Biochemist: The target is DNA polymerase subunit beta from Geminocystaceae, possibly a single domain of it: MLLLSHSEIEQRLKISLNQLFDICQQYNIKEMALFGSILRDDFNNKSDIDFLISFQPNTPQGLLTISKLKSHLESLLNYPVDITIKDSLKDGDNWIRRNEILNTAQTIYE

The starting design is a 79-residue minibinder: NPEADEEMRNLLRYAKKVAREKLDDFKFKWDRVLRRGGDGGEKERELMRIFDDYMDEMYELRDELIDDIEEIIREALQQ

This is the structural model for those sequences.
């Protein structure tokens, strides 16, 4: 199976996805996707949770906003969280990392 | 103010992640130019451009971090 169901994601994260969707609404997130080990068989209790996020237009996206979001998600999930802003991938020249993330990410909120 | 202290720690932790990503991107671009064949003068100019862009990004990160620290302090003083 190339994609996980919402139920399988909930089992791995040990939370309801509705809790994530509430955070998305609170932070004006347009799109939230998972990538990295959470989508693979090597996911374990020492893994980070990698999110790919874009915000609604005119949403502040500074360090403070993102650090608060990261802390909120870590508190909810009890895993270390890494946040990647989708637009920042577009500006980077590391096309290997960009293509890997964009080709493997699974959108869970839009 | 313990709330402000925690917020400051979280901010710096995330800023560290951002700085690491910028450094890794810089190293990736730098290494690609070094592996490339071609004119040494052209490579030198491209390496300098890559370094200047990296420094610009780090100055922007510094400026943003200062602004965010000031915001945390301002909010704490309004209590």
């Amino acid at each position: 199976m190339l994609l996980l169901s919402h139920s399988e994601i909930e089992q791995r994260l040990k939370i309801s996805l509705n809790q994530l969707f509430d955070i998305c609404q609170q932070y004006n997130i347009k799109e939230m996707a998972l990538f990295g080990s959470i989508l693979r068989d090597d996911f374990n209790n020492k893994s980070d949770i990698d999110f790919l996020i874009s915000f609604q237009p005119n949403t502040p996206q500074g360090l403070l906003t993102i650090s608060k979001l990261k802390s909120h998600l870590e508190s909810l999930l009890n895993y270390p969280v890494d946040i990647t802003i989708k637009d920042s991938l577009k500006d980077g020249d590391n096309w290997i990392r960009r293509n890997e993330i964009l080709n493997t990410a699974q959108t869970i909120y839009e | 103010n313990p709330e402000a202290d925690e917020e400051m720690r979280n901010l710096l932790r995330y800023a560290k992640k951002v700085a690491r990503e910028k450094l890794d991107d810089f190293k990736f671009k730098w290494d690609r130019v070094l592996r490339r064949g071609g004119d040494g003068g052209e490579k030198e100019r491209e390496l300098m451009r890559i370094f200047d862009d990296y420094m610009d990004e780090m100055y922007e990160l510094r400026d943003e971090l200062i602004d965010d620290i000031e915001e945390i302090i301002r909010e704490a003083l309004q209590q």

Structural biologist: All the structures and binding changes here are computed by a model, not measured.

Biochemist: Is predicted binding lower or higher after Y14V in the binder?

Structural biologist: Higher. The starting design has no dependable placement on the target. With valine at this position in its first helix, it settles into one, with V14 resting against the target's helical residues I66 and S67. Tyrosine may be too bulky to let the helices approach, whereas a compact, nonpolar valine fits. This variant becomes the template, the best design so far and the basis for the next swap.

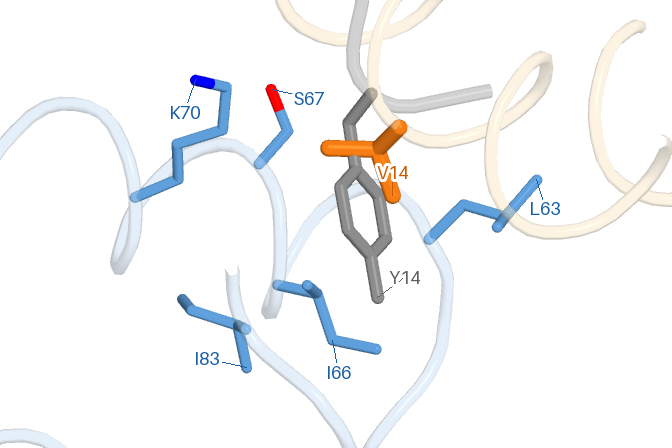
Y14V, with the old side chain in gray, the new one in orange and target residues, including I66 and S67, in blue. In every panel, a dashed line is a polar contact in that particular model; the text follows the consensus of the predictions, so the two can differ.

Biochemist: Does D25N represent an improvement in predicted binding?

Structural biologist: No, it is neither better nor worse. D25, in the binder's first helix, only grazes target loop residues G92 and N94, and asparagine is just as loosely associated with D93 and N94. Removing a charge at such a marginal contact seems to matter little. The template keeps D25.

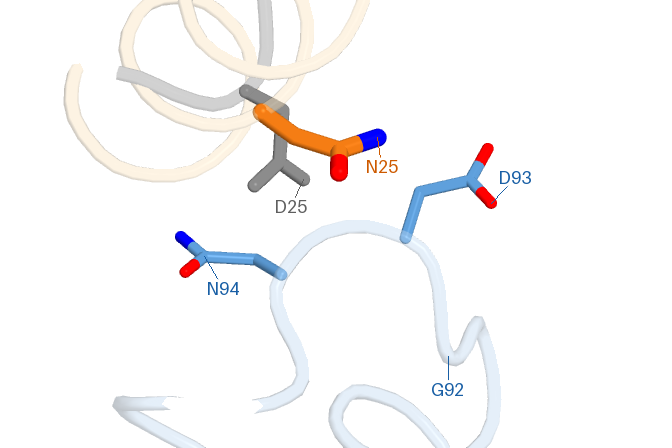
D25N near target residues G92, D93 and N94.

Biochemist: Assume D68Y is introduced. Is binding predicted to drop?

Structural biologist: Yes, sharply. D68, in the binder's second helix, lies against target L64 and hydrogen-bonds to its backbone. With tyrosine, the model no longer places the binder with any confidence. A large ring probably cannot occupy the niche of a short carboxylate so near the target's main chain. D68 stays.

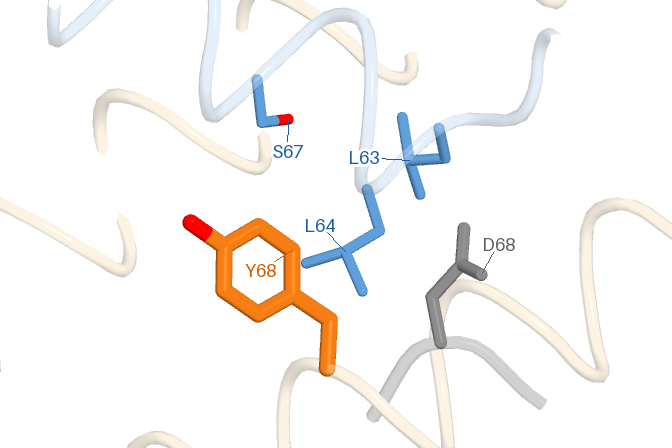
D68Y beside target residues L63, L64 and S67.

Biochemist: What does K17R do to predicted affinity?

Structural biologist: It reduces it. K17, in the binder's first helix, reaches a target strand, where it packs and forms a salt bridge with D82 and hydrogen-bonds to the backbone of I83. Arginine preserves the charge, yet the binding pose becomes uncertain. Its broad guanidinium group may fit poorly where lysine's small tip sits, especially with the target's positive R97 nearby. The template retains lysine.

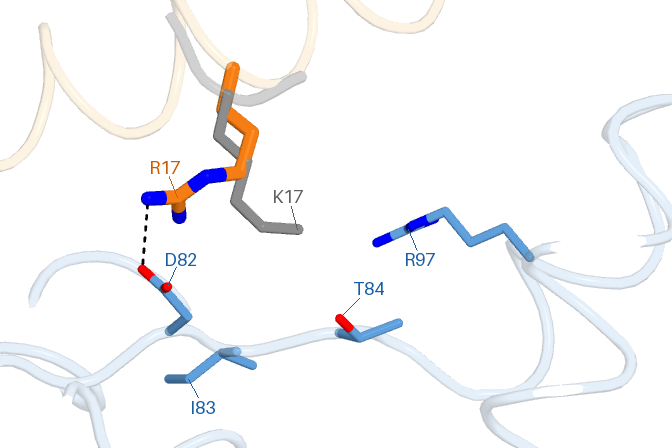
K17R with target residues D82, I83, T84 and R97.

Biochemist: How would you categorise the prediction for E7L: affinity-enhancing, affinity-reducing or affinity-neutral?

Structural biologist: Strongly affinity-enhancing. Glutamate, early in the binder's first helix, hardly reaches target S67 and K68. Leucine nestles against both, and against target L64. Binder N10 also gains packing on target K70 and a hydrogen bond to target E74. That apparently outweighs losing a hydrogen bond from the backbone of binder L11 to target S67, and bringing binder E6 near the similarly charged E74. The likely lesson is that this patch suits a hydrophobic partner, since even lysine offers a long nonpolar stem. E7L joins Y14V in the template.

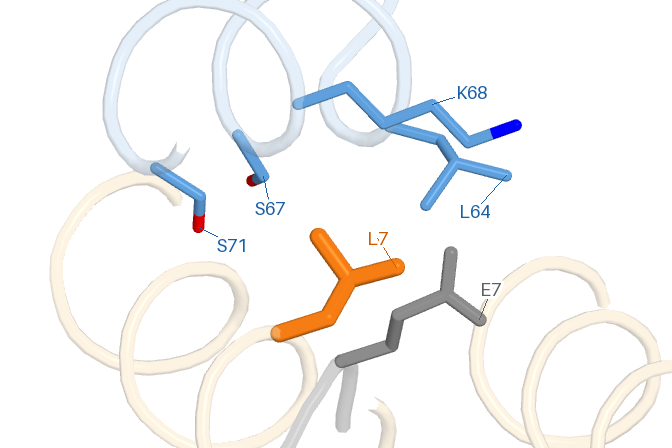
E7L against target residues L64, S67 and K68.

Biochemist: With L7F at that same position, is modelled binding lower or higher?

Structural biologist: Much lower. Phenylalanine still meets target K68 and now touches target S71, but it gives up leucine's contacts with target L64 and S67. Being hydrophobic is evidently not enough: the rigid ring seems unable to settle where the branched leucine does. L7 remains.

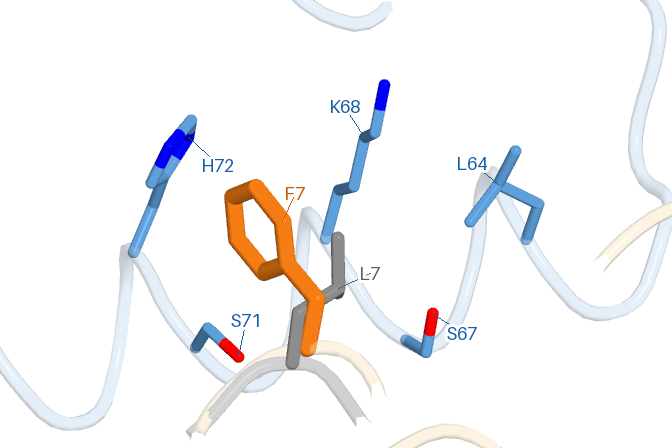
L7F among target residues L64, S67, K68 and S71.

Biochemist: Is the E64L variant of the binder expected to bind better?

Structural biologist: No, it is a large predicted regression. E64, in the binder's second helix, packs against target L63 and hydrogen-bonds to its backbone. Leucine cannot form that bond and makes no consistent contact with the target, while binder V18 also loses touch with L63. The glutamate probably helps hold the binder in register, so it stays.

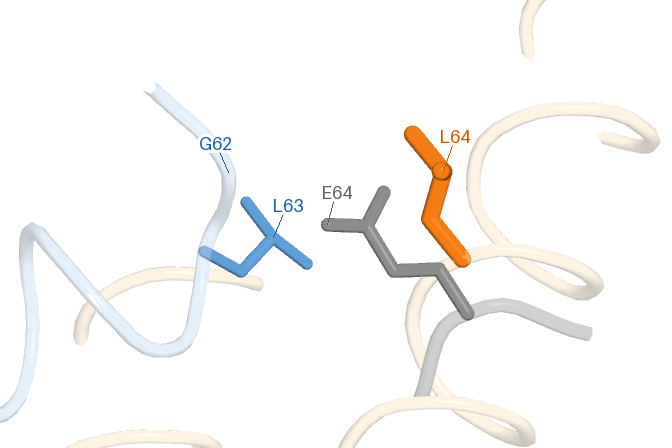
E64L next to target residues G62 and L63.

Biochemist: Suppose the swap is L11I. Does predicted binding fall?

Structural biologist: Yes, it falls. L11, in the binder's first helix, rests on target L63. Isoleucine keeps that contact and adds target L64 and S67, but binder V18 comes away from L63. Isoleucine branches closer to the backbone than leucine, which may shift how the helix sits. The template keeps L11.

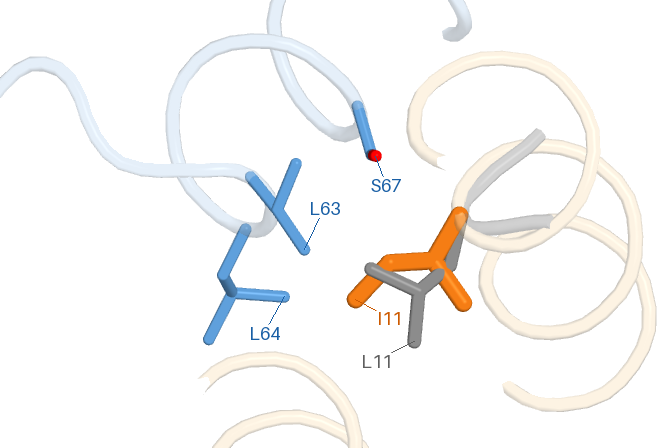
L11I with target residues L63, L64 and S67.

Biochemist: And what does L11F do to computed affinity?

Structural biologist: It lowers it. Phenylalanine likewise extends from target L63 to L64 and S67. This time binder R13 loses its packing on target K70, and binder L61 its packing on L63. Both replacements touch more of the target locally while apparently unsettling contacts elsewhere. Leucine is retained.

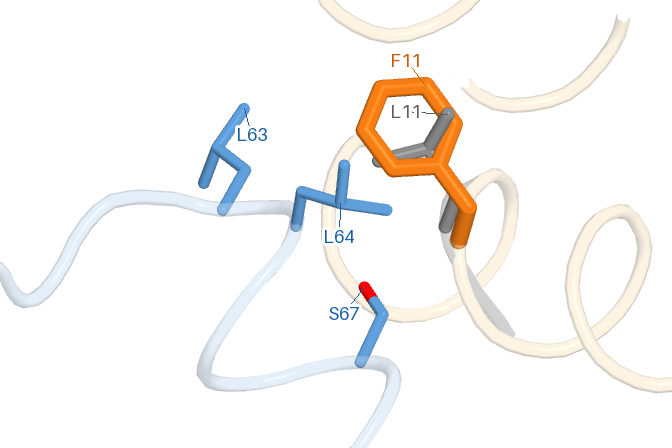
L11F with target residues L63, L64 and S67.

Biochemist: Is I72W predicted to enhance affinity, reduce it or be neutral?

Structural biologist: To reduce it. I72, in the binder's second helix, packs against target L64, which the bigger tryptophan only brushes. The interface rearranges: binder L11 meets target L64, binder E64 meets target G62, and binder D68 hydrogen-bonds to the backbone of target L63. Meanwhile binder R13 leaves target K70, binder V18 leaves L63, and binder K17 loses a hydrogen bond to target T84. The bulky ring seems to force an unfavorable trade, and I72 stays.

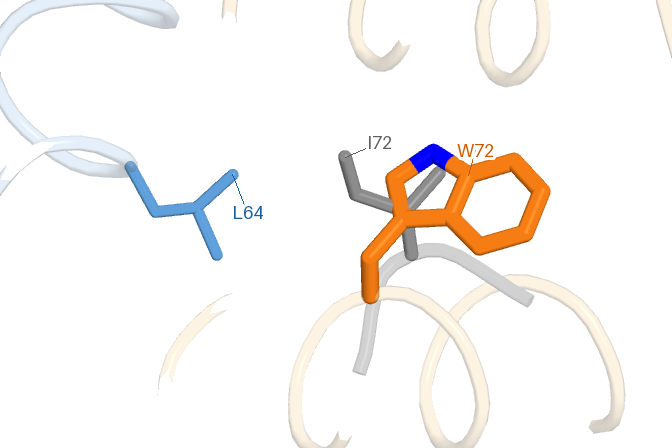
I72W beside target residue L64.

Biochemist: After L61V, is the binder's predicted binding lower or higher?

Structural biologist: Neither; it is essentially the same. L61, in the binder's second helix, lies against target L63, and the shorter valine only just reaches it. Weakening this contact has little apparent cost, which suggests it is a secondary one. The template is unchanged.

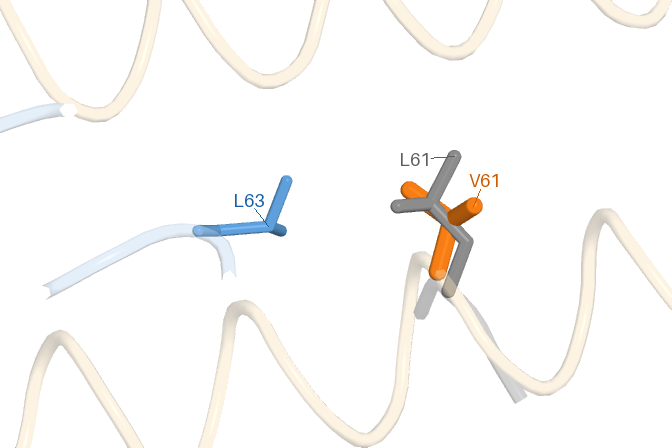
L61V near target residue L63.

Biochemist: Does D68Q improve the computed binding?

Structural biologist: No, it makes it far worse. Binder D68 packs against target L64 in the current template, and so does glutamine. The visible loss is between binder V18 and target L63, which hardly explains so large a drop. Since tyrosine also fares badly, I infer that the position needs aspartate's short reach, its charge or both. Aspartate stays.

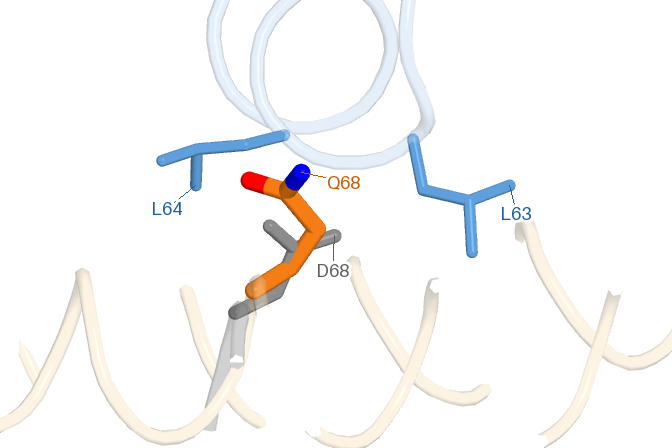
D68Q beside target residues L63 and L64.

Biochemist: If L11V is introduced, is binding expected to drop?

Structural biologist: Yes, steeply. Valine touches target S67 instead of L63, and binder V18 loses L63 as well. Of the replacements tried here, only valine fails to reach L63, and it fares worst. Together with isoleucine and phenylalanine, it suggests that both leucine's length and its shape matter. The template holds on to L11.

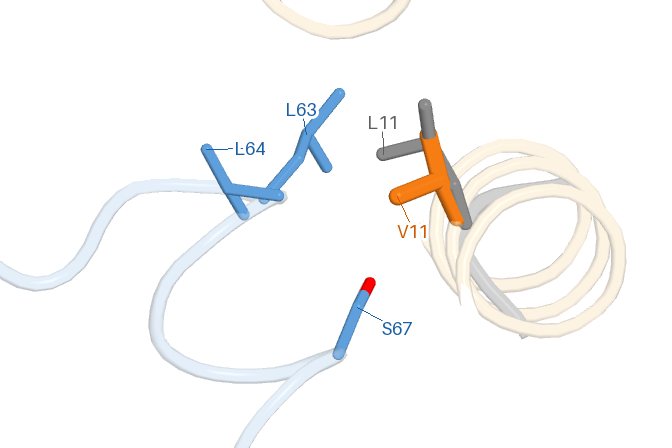
L11V with target residues L63, L64 and S67.

Biochemist: What is the predicted effect of D25Y on affinity?

Structural biologist: It leaves it about where it is. In the current template, binder D25 sits near target D93, another negative charge. Tyrosine removes that pairing and packs on D93, which sounds helpful but brings no clear gain. As with asparagine, this loop contact seems tolerant of change. D25 is kept.

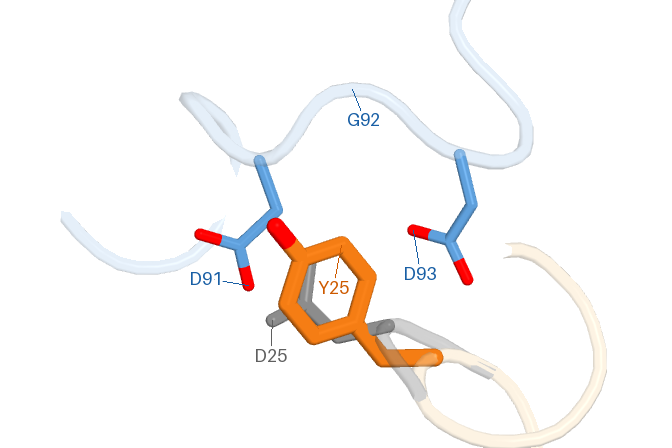
D25Y near target residues D91, G92 and D93.

Biochemist: Which predicted category fits E64I: enhancing, reducing or neutral?

Structural biologist: Strongly affinity-reducing. Isoleucine still packs against target L63, but glutamate's hydrogen bond to that residue's backbone is gone, and binder V18 and L61 both part from L63. Leucine and isoleucine differ in their packing yet both lack the bond, which points to the polar interaction as the important one. E64 remains in the template.

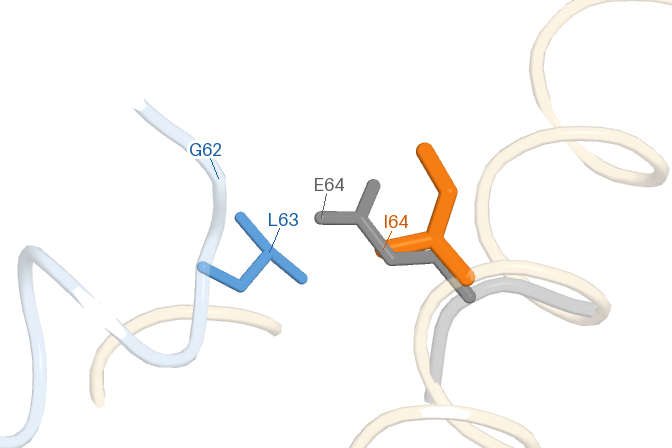
E64I next to target residues G62 and L63.

Biochemist: Is modelled binding lower or higher after F26Y?

Structural biologist: Higher. Neither phenylalanine nor tyrosine at this position in the binder's first helix makes a lasting contact with the target. The neighboring binder residue D25, however, now packs against target G92 and D93. The added hydroxyl may subtly reposition this end of the helix, though the contacts do not establish the cause. F26Y goes into the template.

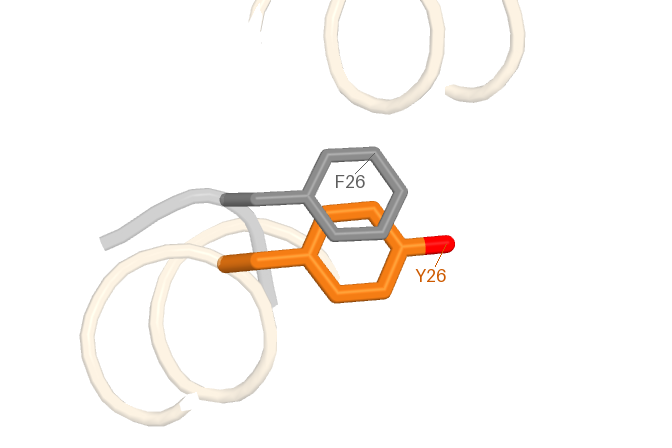
F26Y, with no target residue close enough to be drawn.

Biochemist: Which design comes out best overall?

Structural biologist: The one with E7L+Y14V+F26Y. It is predicted to bind far better than the starting design, with a confidently modelled interface. Its sequence is: NPEADELMRNLLRVAKKVAREKLDDYKFKWDRVLRRGGDGGEKERELMRIFDDYMDEMYELRDELIDDIEEIIREALQQ

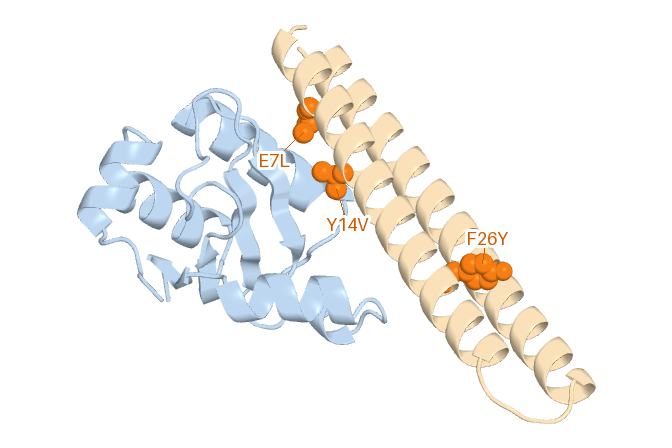
The whole final complex, with the target in pale blue, the binder in pale orange and the side chains that differ from the start as orange spheres.

Biochemist: So what does this target want from a binder?

Structural biologist: The predictions favor well-fitted aliphatic side chains around the target's helical patch from L63 to K68. On the binder, that means leucine at 7 against target L64, S67 and K68, leucine at 11 on target L63, a compact valine at 14 against target I66 and S67, and isoleucine at 72 on target L64.

They also favor specific polar partners. Binder E64 and D68 hydrogen-bond to the backbone of target L63 and L64, respectively, in the final model, and binder K17 reaches the target strand from D82 to T84. Further modelled contacts are not tested by any swap: binder N10 hydrogen-bonds to target S71 and E74, binder F28 lies on target D93 to W95, and binder E21 and K29 form salt bridges with target R97 and D93, respectively. Binder positions 25 and 61 tolerate the swaps tried, and tyrosine is preferred to phenylalanine at 26, apparently indirectly.

The predictions argue against aromatic bulk at binder positions 7, 11, 14, 68 and 72, and against replacing binder E64 with a hydrophobic residue. Even conservative swaps such as K17R, L11I, L11V and D68Q lower predicted binding, so the favored side chain is the one that fits its site while preserving the contacts around it.